The target is a pentatricopeptide repeat-containing protein from rosids, possibly a single domain of it: MSDKNVLTWTAMVTGLAIHGRGKEAIRLLDLMRVCDVKPNAVTFSSLFSACCHAGLVEEGLGLFDNMKSKWDLEPNIQHYGCIVDLLGRAGHLNEAYEFIMGMPVKPDAILWRSLLSACNVHEDVVMVRRWGRSSSSYSQS

The starting antibody Fv, with its heavy chain (HC) and light chain (LC) each numbered sequentially: VH: QVQLVQSGGGVVQPGRSLKLSCLASGYTFTYQWMNWVKQRPGRGLEWIGRIWPSINLIHYNQDFKDRFTISRDKSKNTLYLQMNSLRPEDTAVYYCARLRSDGLADWGQGTLVTVSS VL: DIQMTQSPSTLSASVGDRVTITCKASENIDYALSWYQQKPGKAPKLLIYGASSLQTGVPSRFSGSGSGTDFTLTISSLQPDDFATYYCGQNFGPTGTFGQGTKVEVK

Backbone model:
């Protein structure tokens, strides 16, 4: 039942994320711990998606911190991308840019386009020009 | 108004430890790269490392990684530098600084650490 | 680590002179270059960020240029307040480094 439980719990988190029920999705992570079910990289991707859709910035950042400290899971490029998306959707565009510039893995073109899309939504012309230069530089390498 | 207020310096003997503090105010502490910078008397600037406080993501200059540890307390908006096994060459002014837009825009006042026998 | 080489190490100049300081990165850092001014007993002060953008409150006689590996700080007409030590710094990726500094002193 334990291996099936991880897939079942992750599907429940994903279902809650799709319906914008971010706090309930986070509570499922607490229940997984109580039931001795270890979350995986996909579980956290779903949790971050739930936070993004629900606007739960501080909660999503806390989950990222716990990912390493409580679950010994090393974040990948997709998880770093979730932090950027979380900051960008919340309008923290300068902070999202500064995070990308200092993250330990090389940003890909998809990540830069996501940030540029957030800039257009918030109509930040200065950030669009700046990040457009950075995106071109990374793409050429 | 951004303020970085440092404390925790002093005179210590070689081999001892010291913990420096940097209290941040006037901005969202947890969403910024915070840095530590060393400057020996009459010498240039030397980057120690940086932290993104909200997710505890830390990068070090390899020269310091073995003996220096960066940490923070999010509830107190405070950045720390733990310095272990101190040597005379660690005698320096230590600055905390906030990174914005590819530059260290805000600096603490500096904390003097003196390591002497 | 990305090495930053600054030149000259010391520069003697008079008020009114055009002063040029160069900084070379050991690898491409795009526009992630900043310039700092430091006076004795004081914390460094950011002058230029993003290679060419002037920090708020910095006089327009300061300008920065360059990209990739080669960068320049220019003071168009040196003022008495500009005798100080200048540093370049890079913040490309997870680590940072500084140039060794350029002392601008009275001729």
């Amino acid at each position: 039942m334990s291996d099936k439980n991880v897939l079942t719990w992750t599907a429940m988190v994903t279902g809650l994320a799709i319906h914008g029920r971010g706090k309930e999705a986070i509570r499922l992570l607490d229940l997984m711990r109580v039931c001795d079910v270890k979350p995986n990289a996909v579980t956290f991707s779903s949790l971050f998606s739930a936070c993004c859709h629900a606007g739960l910035v501080e909660e999503g950042l806390g989950l990222f911190d716990n990912m390493k400290s409580k679950w010994d899971l090393e974040p990948n490029i997709q998880h770093y991308g979730c932090i950027v998306d979380l900051l960008g959707r919340a309008g923290h565009l300068n902070e999202a840019y500064e995070f990308i510039m200092g993250m330990p893995v090389k940003p890909d073109a998809i990540l830069w386009r996501s940030l540029l899309s957030a800039c257009n939504v918030h109509e930040d012309v200065v950030m669009v020009r700046r990040w457009g230069r950075s995106s071109s530089s990374y793409s050429q390498s | 108004q951004v303020q970085l207020v440092q404390s925790g310096g002093g005179v210590v003997q070689p081999g001892r430890s010291l913990k420096l503090s940097c209290l941040a105010s006037g901005y969202t502490f947890t969403y910024q790269w915070m840095n530590w910078v060393k400057q020996r008397p009459g010498r240039g600037l030397e980057w120690i490392g940086r932290i993104w406080p909200s997710i505890n993501l830390i990068h070090y200059n390899q020269d310091f990684k073995d003996r220096f540890t960066i940490s923070r307390d999010k509830s107190k908006n405070t950045l720390y530098l733990q310095m272990n096994s101190l040597r005379p060459e660690d005698t320096a002014v230590y600055y905390c600084a906030r990174l914005r837009s590819d530059g260290l825009a805000d600096w603490g006042q500096g904390t003097l650490v003196t390591v002497s026998s | 680590d990305i090495q930053m080489t600054q030149s000259p190490s010391t520069l003697s100049a008079s008020v009114g002179d055009r002063v040029t300081i160069t900084c070379k990165a050991s690898e491409n850092i795009d526009y992630a270059l900043s310039w700092y001014q430091q006076k004795p007993g004081k914390a460094p002060k950011l002058l230029i960020y993003g290679a060419s953008s002037l920090q708020t409150g910095v006089p327009s006689r300061f300008s920065g240029s360059g990209s990739g590996t080669d960068f320049t700080l220019t003071i168009s007409s040196l003022q008495p307040d500009d005798f100080a030590t200048y540093y370049c710094g890079q913040n490309f990726g997870p680590t940072g480094t500084f140039g060794q500094g350029t002392k601008v002193e009275v001729k």

All structures and binding effects here come from computation, not from measurement.

## Mutant 1

HC S to W at position 54, LC N to L at position 91 and LC P to L at position 94: predicted binding improves over the starting design. HC S54 rests only against the target's L61 (residues without a chain label are the target's). HC W54 also covers V57, E58, L87 and H92, and hydrogen-bonds to E58, while HC Y31 and HC Q32 lose their bonds to E58 and E95, respectively. LC L94 gains contact with P104, and LC position 91 still only grazes M101. Added nonpolar contact may explain the gain, though no single mutation can be credited. All three carry forward.

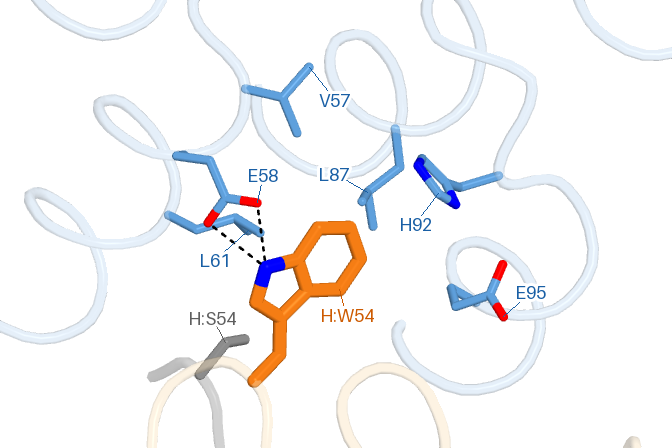
HC S to W at position 54 near V57, E58, L61, L87 and H92, with the old side chain gray, the new one orange and target residues blue. Only one of the repeated predictions is pictured each time, with dashes for its possible hydrogen bonds; the text goes by what most predictions agree on, which may be fewer bonds.

## Mutant 2

Once LC L to S at position 94 is introduced, the predicted interaction weakens sharply. Leucine lies against P104, whereas the serine mutant has no reliable modelled placement. Both leucine and the original proline allow one, suggesting that this position prefers a nonpolar side chain.

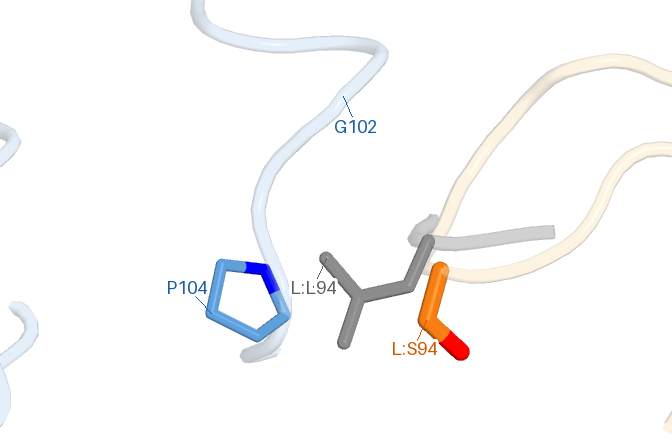
LC L to S at position 94, overlaid on the earlier complex, near G102 and P104.

## Mutant 3

Consider HC W to S at position 54 with HC S to D at position 101. The pair is predicted to hurt binding badly, and the complex cannot be modelled with confidence. The tryptophan's broad contact is removed, and a negative charge replaces a serine that bonds to R130 and, through its backbone, to acidic E98. Either change could be responsible.

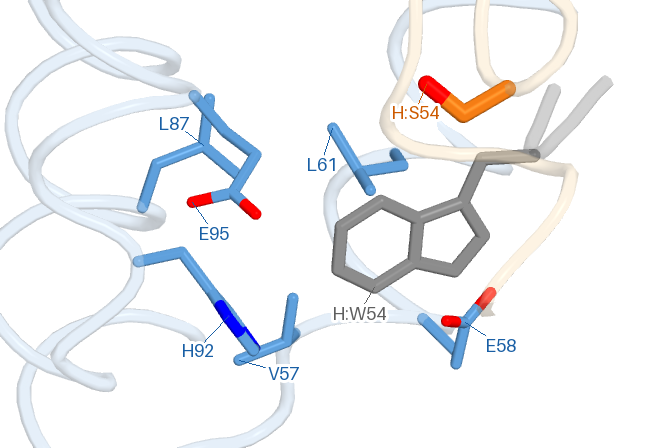
HC W to S at position 54 near V57, E58, L61, L87 and H92.

## Mutant 4

With HC W to H at position 52, the binder is expected to bind far more weakly than the best design so far. Tryptophan sits against L61 and F99, while histidine yields no dependable complex. Its smaller, more polar ring probably covers this hydrophobic surface poorly.

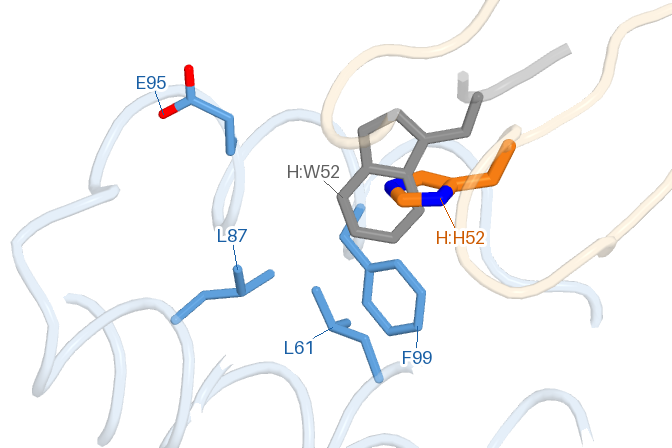
HC W to H at position 52 near L61, L87 and F99.

## Mutant 5

The next changes are HC Y to L at position 31 and HC W to A at position 54, and the predicted effect on binding is stabilizing. HC L31 keeps the tyrosine's contacts with H92 and E95 and adds L87. HC A54 retains only L61, but HC W33 and HC R50 gain hydrogen bonds to the backbone of E98 and G102, respectively. Smaller side chains may let the binder settle differently. Both mutations carry forward.

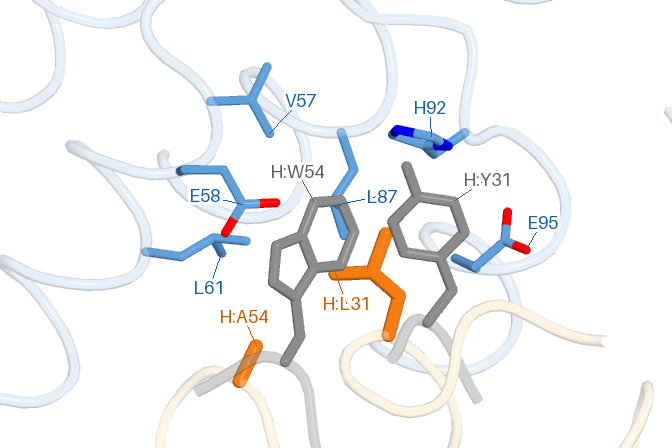
HC W to A at position 54 and HC Y to L at position 31 near E58, L61, L87, H92 and E95.

## Mutant 6

Under HC L to R at position 31, computed binding is better. Leucine touches L87, H92 and E95 but cannot pair with a charge. Arginine forms salt bridges with E58 and E95, hydrogen-bonds to H92 and leans on L61. This match to an acidic patch apparently outweighs the losses, which include the bridge from HC R100 to E95. The arginine carries forward.

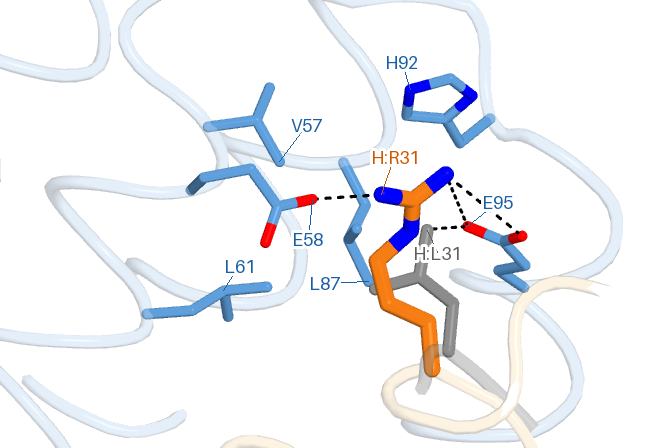
HC L to R at position 31 near E58, L61, L87, H92 and E95.

## Mutant 7

HC I to Y at position 55, HC S to N at position 101 and LC F to L at position 92: predicted binding falls far below the best design so far. HC Y55 keeps L61, F64 and F99 and adds D65, and HC N101 preserves the serine's hydrogen bonds. LC L92 trades Y97 for Y138. Nearby, HC W52 shifts from L61 and L87 toward E95 and E98, so the bulkier tyrosine may be displacing it, though the mutations cannot be separated.

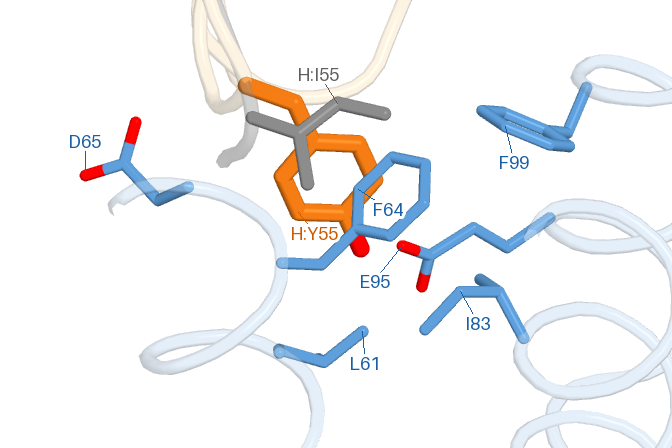
HC I to Y at position 55 near L61, F64, D65 and F99.

## Mutant 8

Once HC L to R at position 57, HC H to L at position 59 and LC G to T at position 93 are introduced, the modelled interaction weakens greatly. HC R57 gives up F99, reaching Y80 and the G102 backbone. HC L59 cannot make the histidine's hydrogen bond to G102, and LC T93 loses the glycine's backbone bond to M101. The new contacts seem a poor exchange.

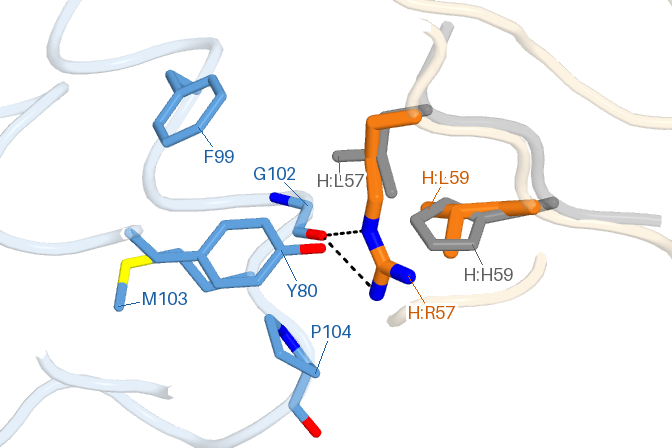
HC L to R at position 57 and HC H to L at position 59 near Y80, F99, G102 and P104.

## Mutant 9

Now take HC R to L at position 31 with LC F to V at position 92. Together they are predicted to hurt binding. Leucine forfeits the arginine's two salt bridges and its bond to H92, while valine keeps M101 but loses Y97. The result agrees with mutant 6, leaving the valine's share uncertain.

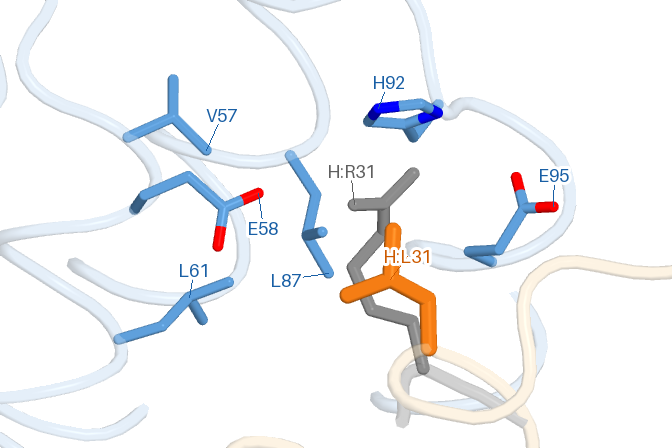
HC R to L at position 31 near E58, H92 and E95.

## Mutant 10

With HC W to L at position 52 and HC S to N at position 101, the binder is expected to bind more weakly than the best design so far. Tryptophan now spans L61, I83, L87 and F99, of which leucine reaches only F99. Asparagine keeps the backbone bond to E98 but swaps R130 for N94. Lost hydrophobic coverage is a plausible cause, in line with mutant 4.

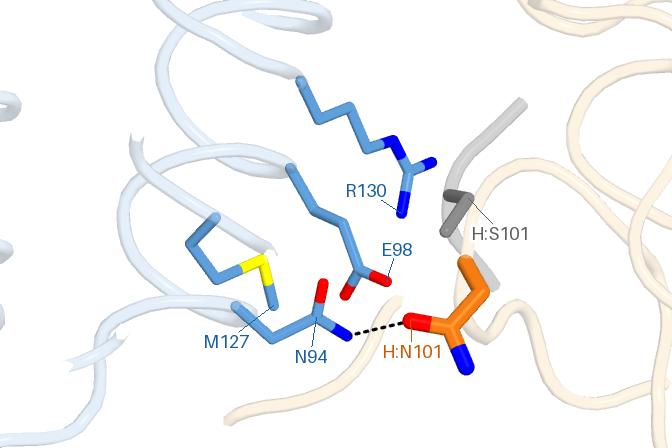
HC S to N at position 101 near N94, E98 and R130.

## Mutant 11

Here the change is HC I to K at position 55, and the predicted effect is strongly destabilizing. Isoleucine nestles against L61, F64 and F99, but with lysine no convincing complex emerges. Placing a charge among these nonpolar residues is probably costly, even with acidic D65 nearby.

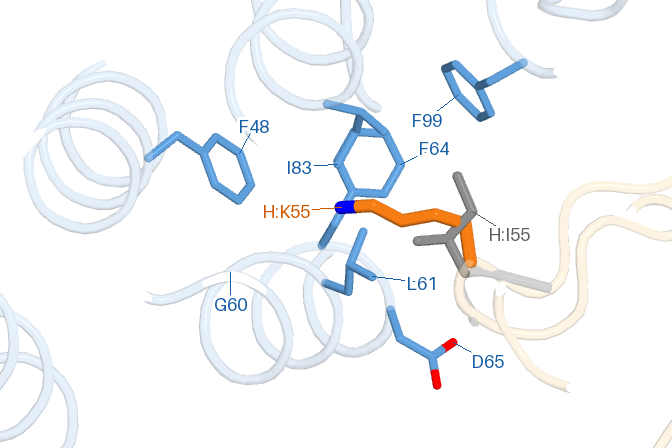
HC I to K at position 55, overlaid on the earlier complex, near L61, F64, D65 and F99.

## Mutant 12

Under HC A to S at position 54, computed binding is much worse. Both residues touch L61, so the local contact does not explain the drop. However, HC R31 loses its salt bridge to E95 and its bond to H92. The hydroxyl may disturb this neighboring network, which the serine-bearing starting design did not have.

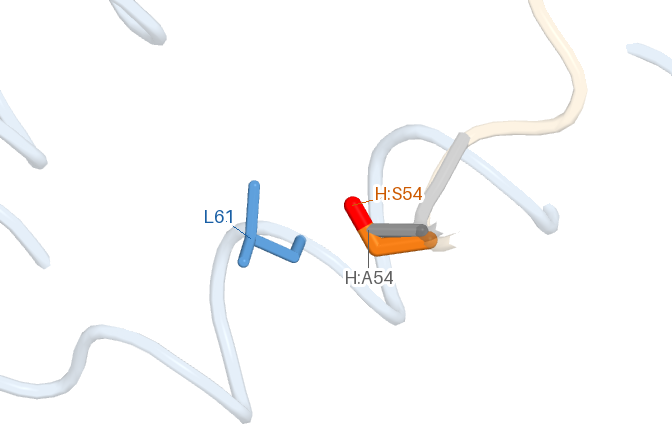
HC A to S at position 54 beside L61.

## Mutant 13

HC R to L at position 31, HC N to I at position 56 and HC R to S at position 100: predicted binding deteriorates steeply from the best design so far. Removing the arginines breaks their salt bridges to E58, E95 and E98, and HC K74 loses its bridge to D65. HC position 56 hardly meets D65 either way. Lost charge pairing is the likely explanation.

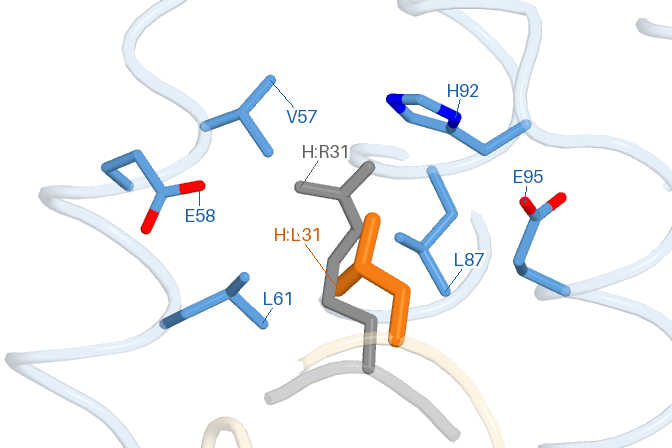
HC R to L at position 31 near E58, L87, H92 and E95.

## Mutant 14

Once HC I to H at position 55 and HC R to Y at position 100 are introduced, the predicted interaction weakens severely, leaving no trustworthy model of the complex. Histidine brings polarity to the site beside L61, F64 and F99, and tyrosine cannot replace the salt bridge to E98. Either or both could matter.

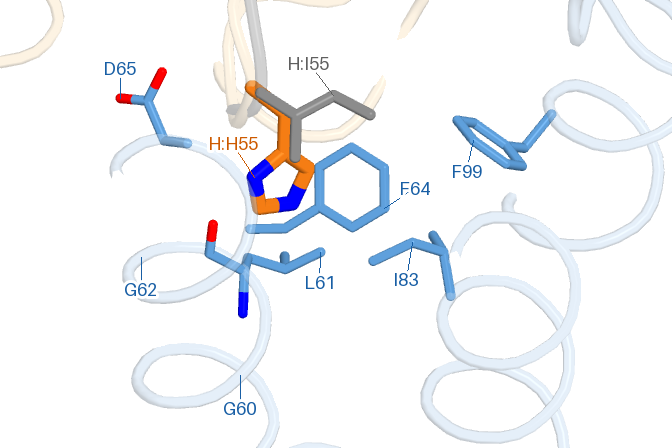
HC I to H at position 55, overlaid on the earlier complex, near L61, F64 and F99.

## What the predictions favor

Mutant 6 is the best design overall, with a confidently modelled interface and far better predicted binding than the start. It carries HC R31, HC A54, LC L91 and LC L94: VH: QVQLVQSGGGVVQPGRSLKLSCLASGYTFTRQWMNWVKQRPGRGLEWIGRIWPAINLIHYNQDFKDRFTISRDKSKNTLYLQMNSLRPEDTAVYYCARLRSDGLADWGQGTLVTVSS VL: DIQMTQSPSTLSASVGDRVTITCKASENIDYALSWYQQKPGKAPKLLIYGASSLQTGVPSRFSGSGSGTDFTLTISSLQPDDFATYYCGQLFGLTGTFGQGTKVEVK

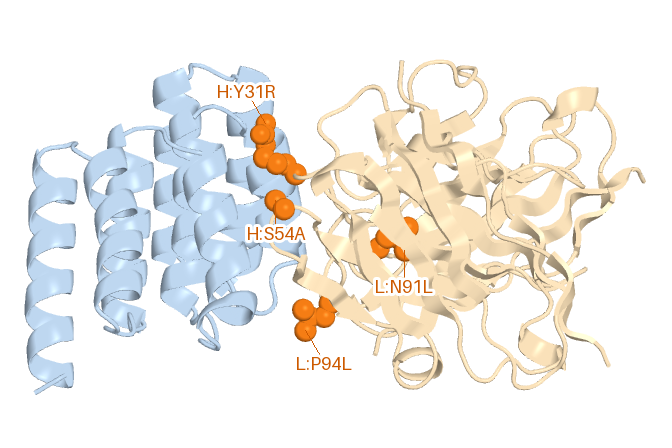
The final complex, with the target pale blue, the binder pale orange and side chains that differ from the start as orange spheres.

The predictions favor nonpolar cover for the helical patch of L61, F64, I83, L87 and F99, supplied by a large aromatic at HC 52, isoleucine at HC 55 and leucine at HC 57. Around it they favor positive charges: HC R31 for E58 and E95, HC R100 for E98, and HC R72 and HC K74 for D65. Alongside HC R31, alanine suits HC 54 better than serine.

At the rim, the best model places LC L94 on P104 and LC F92 on Y97 and M101. HC W33, HC H59 and LC G93 bond to the target's backbone, and HC S101 bonds to E98 and R130.

Single mutations argue against histidine at HC 52, lysine at HC 55 and serine at HC 54 or LC 94. Combined mutations suggest, less firmly, avoiding a ring at HC 55, a smaller side chain at LC 92 or the loss of HC R100.